# Mutating a minibinder against UPF0235 protein DCY98_01505

The binder covers a face built largely from beta strands on UPF0235 protein DCY98_01505, from unclassified Nitrospinota. Valine, leucine and isoleucine side chains lie there among charged and polar ones, beside a loop carrying histidine, serine and lysines. The binder is a helical miniprotein of 63 residues that meets this face mainly through its second and third helices.

Target sequence: MVLNLKEDKNGVVFTVKVQPRSSKNEICGIYGDAVKIKLTSPPVEGEANESLINFLSKSLNICKGQIEIIGGHKSKNKLIKMRGVKRERIEECLKQ

Starting binder sequence: MSPAERRVRRLTREAAYLLRHAEEEGDDEPWFRTSREIFRVLNQMPNSDGLLEEFVEAVRAAQ

Predicted structure:
Amino acid sequence: MVLNLKEDKNGVVFTVKVQPRSSKNEICGIYGDAVKIKLTSPPVEGEANESLINFLSKSLNICKGQIEIIGGHKSKNKLIKMRGVKRERIEECLKQ
Amino acid sequence: MSPAERRVRRLTREAAYLLRHAEEEGDDEPWFRTSREIFRVLNQMPNSDGLLEEFVEAVRAAQ
Repeated sequence: MVLNLKEDKNGVVFTVKVQPRSSKNEICGIYGDAVKIKLTSPPVEGEANESLINFLSKSLNICKGQIEIIGGHKSKNKLIKMRGVKRERIEECLKQ
Repeated sequence: MSPAERRVRRLTREAAYLLRHAEEEGDDEPWFRTSREIFRVLNQMPNSDGLLEEFVEAVRAAQ
């Protein structure tokens, strides 16, 4: 299955699937067409969304201001925009 | 306007409509399915930057 991702000159937009209440924060790889991410946070919308942004910022070594949840704020399936990030950077994180 | 551009703009309007109504259903699967179709088309186009931005703005506005 191919990751649902589109790159343009400004960055990337892609799909994430969040699993809350996990034992650790973790990028699990591609599940279907999304990057599966485990978070320790409870499934409370604001907490989970903030935890996701913090984790992605650290994992990709980019500023939180480069990361936006553009859709799926109340869902485990989220559409993420990252400014100034290329597809290759996402793929590198998936290898780890 | 090319057929691919026309298709993306139609799907973008559909995705925004579905997103605005997802709260009533409690189910966001239809708009995510539409978003996946949009990305499939965009990834086949040689230049789609403006259309991606249109989609992102439409999603932002629907919330």

Every structure and binding outcome here is predicted, not measured. Each round mutates the baseline, meaning the best binder so far.

Round 1. Our calculations indicate that F39S disfavors complex formation. In helix 2, the binder's F39 rests against target N4, L5, K6, V13 and L79. Serine hydrogen-bonds to N4 and K6 but no longer reaches the hydrophobic residues, and the new bonds apparently cannot repay that loss. The starting design remains the baseline.

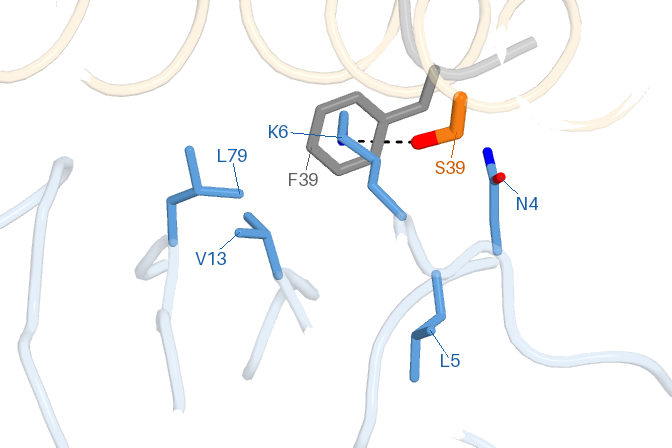
F39S beside target N4, L5, K6, V13 and L79, with the old side chain gray, the new one orange and target residues blue. In every panel, a dashed line is a polar contact in that particular model; a bond that most other predictions lack is treated as absent in the text.

Round 2. Consider F32R, which tends to improve predicted binding. This helix 2 phenylalanine lies against target T15, N77 and K78, whereas arginine keeps only N77. Nearby, binder D28 gains a hydrogen bond to the same asparagine. This polar patch may suit a polar side chain better than an aromatic ring. F32R joins the baseline.

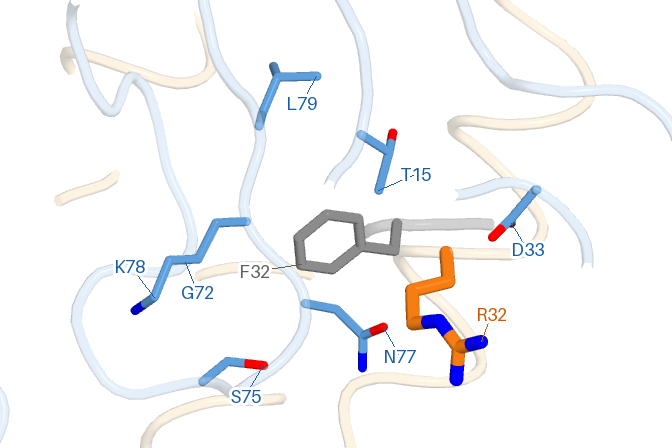
F32R with target residues including T15, D33, N77 and K78.

Round 3. Given F39L and V56I, the binder is predicted to bind no differently. Leucine trades the ring's contacts for target F14, while isoleucine, in helix 3, keeps target I70 but loses V13. Staying hydrophobic may be what makes the pair tolerable. Neither mutation is kept.

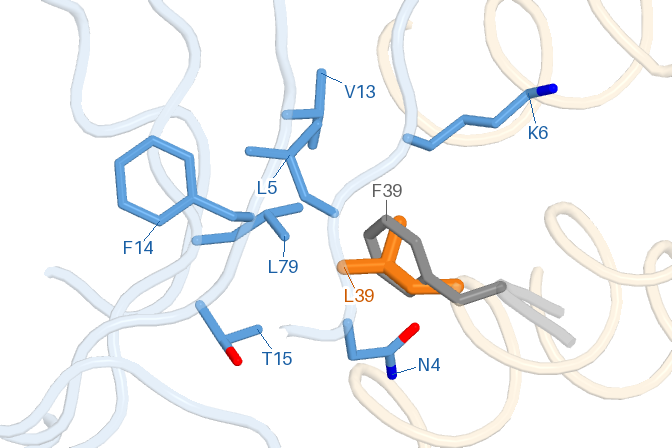
F39L with target residues including V13, F14 and L79.

Round 4. The computed outcome of D28Q with R36T is a large loss of binding. In helix 2, binder D28 gives up hydrogen bonds to target S75 and N77, and R36 exchanges its salt bridge with target D33 for a hydrogen bond. Either change could be responsible, and both are dropped.

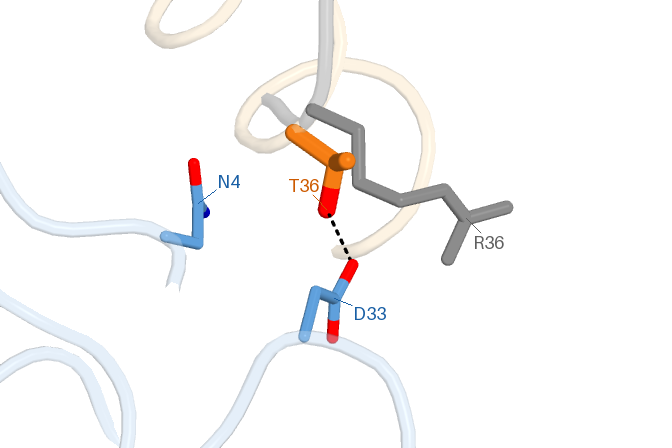
R36T beside target N4 and D33.

Round 5. Our calculations indicate that R32K with L52Y strongly disfavors complex formation. Lysine still touches target N77 but brings its positive charge close to target K17. In helix 3, tyrosine keeps leucine's contacts with target K6 and V13 and loses D8. Repulsion and added bulk are both plausible costs. The baseline stands.

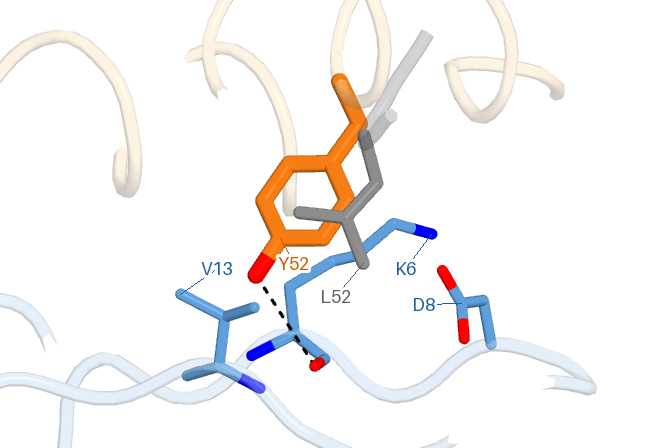
L52Y beside target K6, D8 and V13.

Round 6. Consider F39N with R60L, a pair that greatly worsens predicted binding. The variant cannot be placed reliably on the target, so its contacts are unknown. The mutations remove the ring lying over target V13 and L79 and the helix 3 charge paired with target E68, and either loss could matter. Both are discarded.

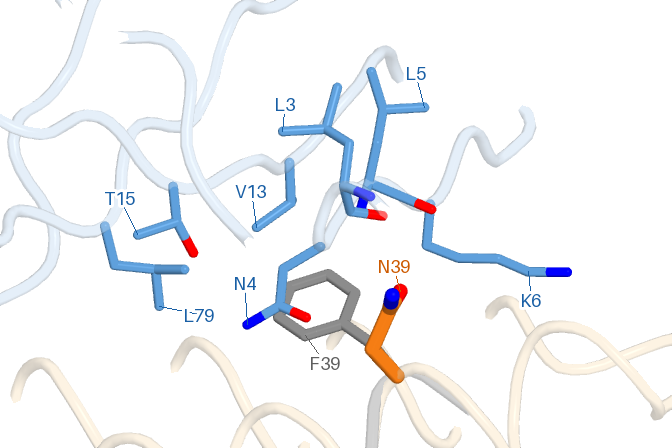
F39N laid onto the earlier design's pose, with target residues including N4, K6, V13 and L79.

Round 7. If the binder is given F39L and L52H, it is expected to bind far worse. Leucine only grazes the target patch that phenylalanine covers, and histidine keeps target K6 and V13 but loses D8. Since F39L is tolerated in round 3, suspicion falls on histidine or on the combination. Neither is carried forward.

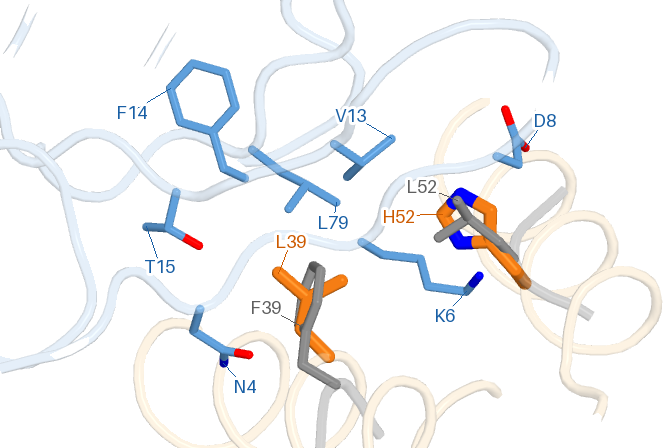
F39L and L52H with target residues including K6, D8, V13 and L79.

Round 8. The modelled outcome of L42W with E53Q is a steep loss of binding. In helix 2, tryptophan still leans on target K6, but the backbone hydrogen bond to it disappears. In helix 3, glutamine forfeits a salt bridge with target K81. Each bond is also lost in a neutral round, so neither alone explains the drop. The baseline is unchanged.

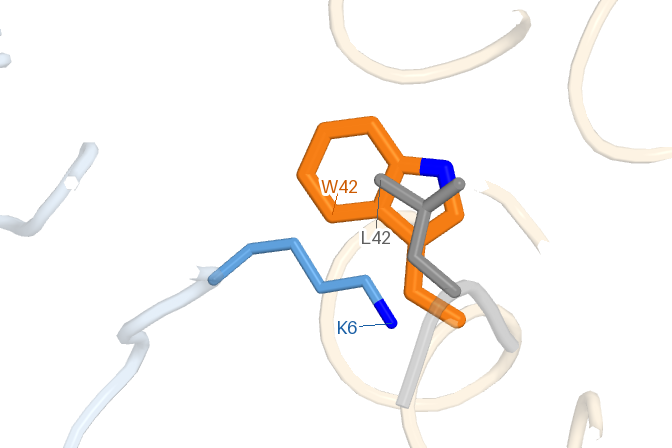
L42W beside target K6.

Round 9. Our calculations indicate that L52T is roughly neutral toward complex formation. Threonine keeps target K6 and lets go of D8 and V13, which suggests that leucine's full reach is dispensable. With no clear gain, the baseline retains L52.

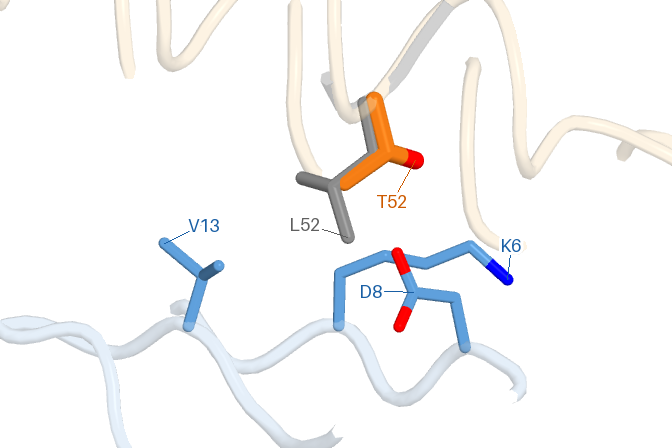
L52T beside target K6, D8 and V13.

Round 10. Consider F39P, which tends to worsen modelled binding. Proline touches target N4 and L5 but loses K6, V13 and L79. Lacking a backbone amide hydrogen, it may also disturb helix 2. As with serine, poorer coverage of the hydrophobic patch is a likely cost. The binder keeps F39.

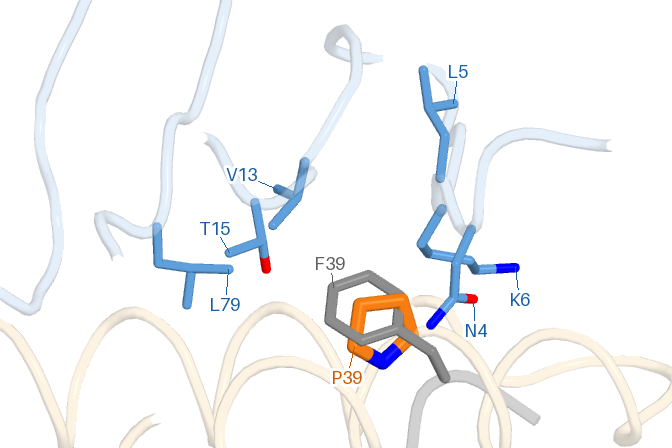
F39P with target N4, L5, K6, V13, T15 and L79.

Round 11. Given W31Y and R36L, the binder is predicted to bind much worse. At position 31 in helix 2, both the old and new rings merely brush target L79. Leucine at 36 touches target N4 and D33 but cannot form arginine's salt bridge. A greasy group against that aspartate may be costly, though the two mutations are not tested separately. Both are dropped.

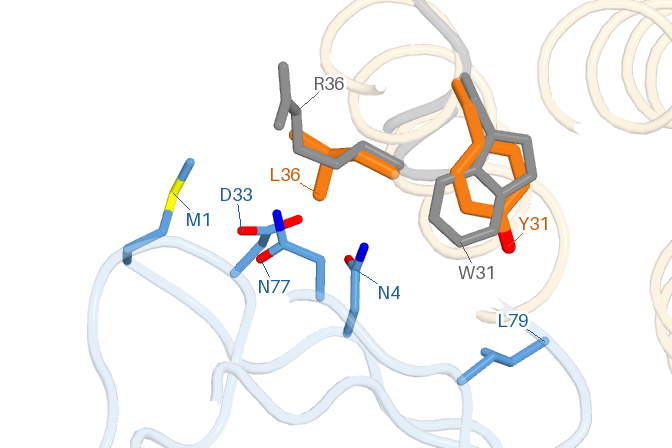
R36L and W31Y with target M1, N4, D33, N77 and L79.

Round 12. The computed outcome of E23I with D49S is a large loss of binding. Binder loop position 23 goes from skimming target G72, H73 and K74 to having no stable contact. In helix 3, D49 sits near the like-charged target D8, whereas serine hydrogen-bonds to target T15 and D33. These new bonds belong to a different docking pose, so they do not simply add to the old interface. The baseline stands.

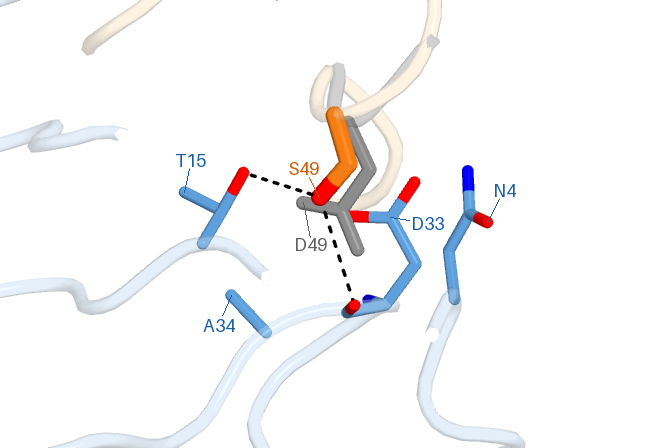
D49S with target N4, T15, D33 and A34, the old binder laid onto the new pose.

Round 13. Our calculations indicate that F39M with L52N strongly disfavors complex formation. Methionine retains the ring's target partners except L5, while asparagine hydrogen-bonds to target D8 and leaves V13. Loosening both hydrophobic side chains together may be too much, though the contacts hardly account for so large a fall. Neither is kept.

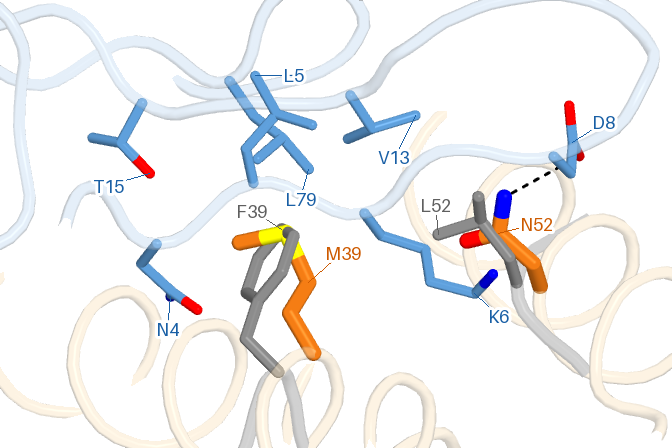
F39M and L52N with target residues including K6, D8, V13 and L79.

Round 14. Consider L42D with Q63L, a pair that sharply worsens predicted binding. In the baseline, binder L42 lies against target K6, and the terminal Q63 touches target G71 and hydrogen-bonds to H73. Leucine's side chain cannot make that bond, but no trustworthy arrangement of the complex emerges, so the cause stays open. Both mutations are discarded.

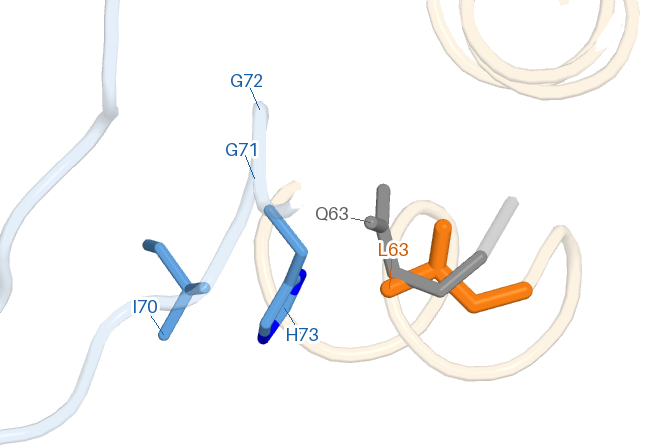
Q63L beside target I70, G71, G72 and H73.

Round 15. If the binder is given R32N, it is expected to bind about the same. Arginine rests on target N77, while asparagine hardly reaches it or D33. This suggests that round 2 owes more to removing phenylalanine than to adding charge. R32 stays in the baseline.

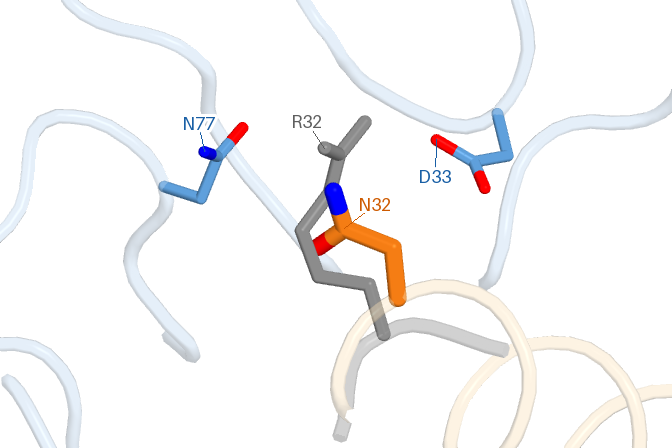
R32N beside target D33 and N77.

Round 16. The modelled outcome of E24V with R36Q is a gain in binding. The binder's loop residue E24 has no lasting contact, but valine settles against target K74 and S75. Glutamine at 36 leaves target D33 for M1, and binder R32 now makes the salt bridge to D33. Binder D28 also gains a salt bridge with target K76 and a hydrogen bond to its backbone. A closer fit along this target loop may explain the gain, though neither mutation can be credited alone. Both join the baseline.

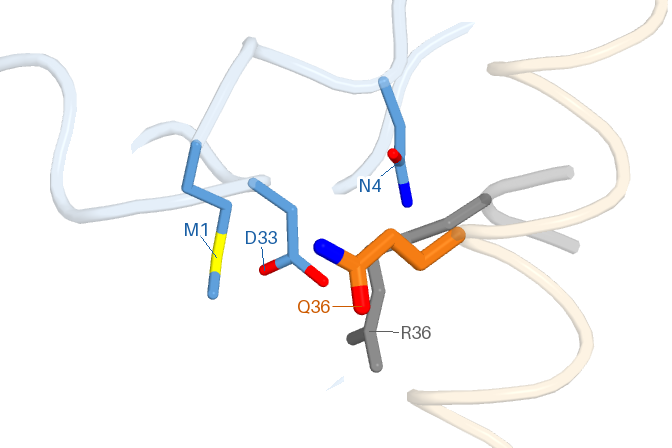
R36Q beside target M1, N4 and D33.

Round 17. Our calculations indicate that the reversion R32F disfavors complex formation. The ring spreads over target T15, K17, A34, N77 and K78, but the salt bridge to D33 goes, as do binder D28's bonds to target K76. As in round 2, the ring touches more of the target yet seems to compromise neighboring polar bonds. The baseline keeps arginine.

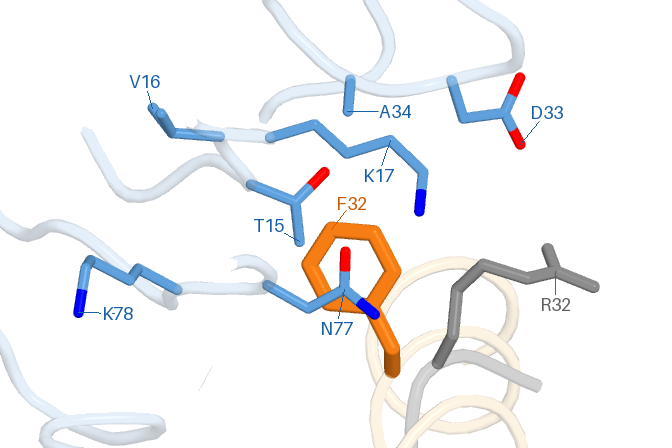
R32F with target residues including T15, K17, D33, N77 and K78.

Round 18. Consider R32Q with F39Y, a pair that greatly worsens computed binding. Glutamine trades the salt bridge with target D33 for hydrogen bonds to T15 and the N77 backbone. Tyrosine keeps target N4, V13 and L79 and adds F14, but loses L5 and K6. Binder D28 also loses hydrogen bonds to target S75 and K76. That loss, or a hydroxyl in a hydrophobic patch, could be the cost. Neither mutation is kept.

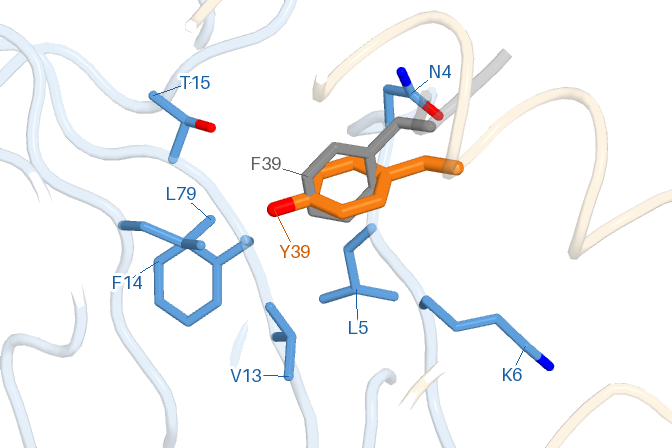
F39Y with target residues including N4, V13, F14 and L79.

The best design carries E24V, F32R and R36Q. It is predicted to bind far better than the start, and its interface is modelled with confidence.

Final binder sequence: MSPAERRVRRLTREAAYLLRHAEVEGDDEPWRRTSQEIFRVLNQMPNSDGLLEEFVEAVRAAQ

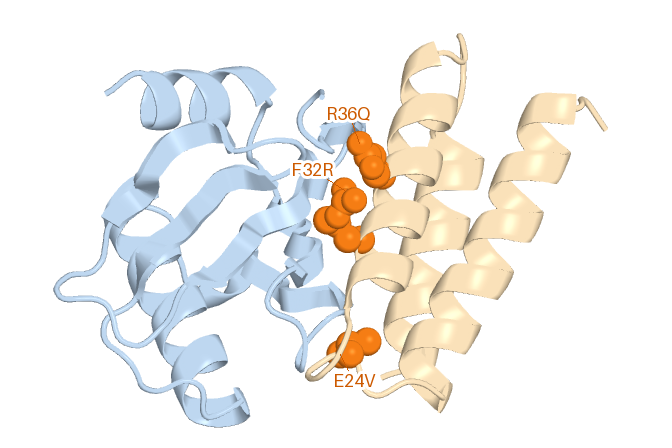
The final complex, with the target pale blue, the binder pale orange and side chains that differ from the start as orange spheres.

The predictions favor a hydrophobic center over target V13, I70 and L79, supplied by binder F39, L52, F55, V56 and V59. Nothing tried at 39 improves on phenylalanine. Serine and proline do worse, and leucine is tolerated alongside V56I. Position 52 accepts the smaller threonine.

Toward the rim, they favor arginine or asparagine over phenylalanine at binder position 32, and the pairing of valine at 24 with glutamine at 36. The best model has binder D28 bonded to target S75, K76 and N77, binder R60 paired with target E68, and binder Q63 hydrogen-bonded to target H73, although no round isolates these three binder residues.

The predictions argue against changing binder positions 39 and 52 together, and against trading hydrophobic coverage at 39 for new hydrogen bonds.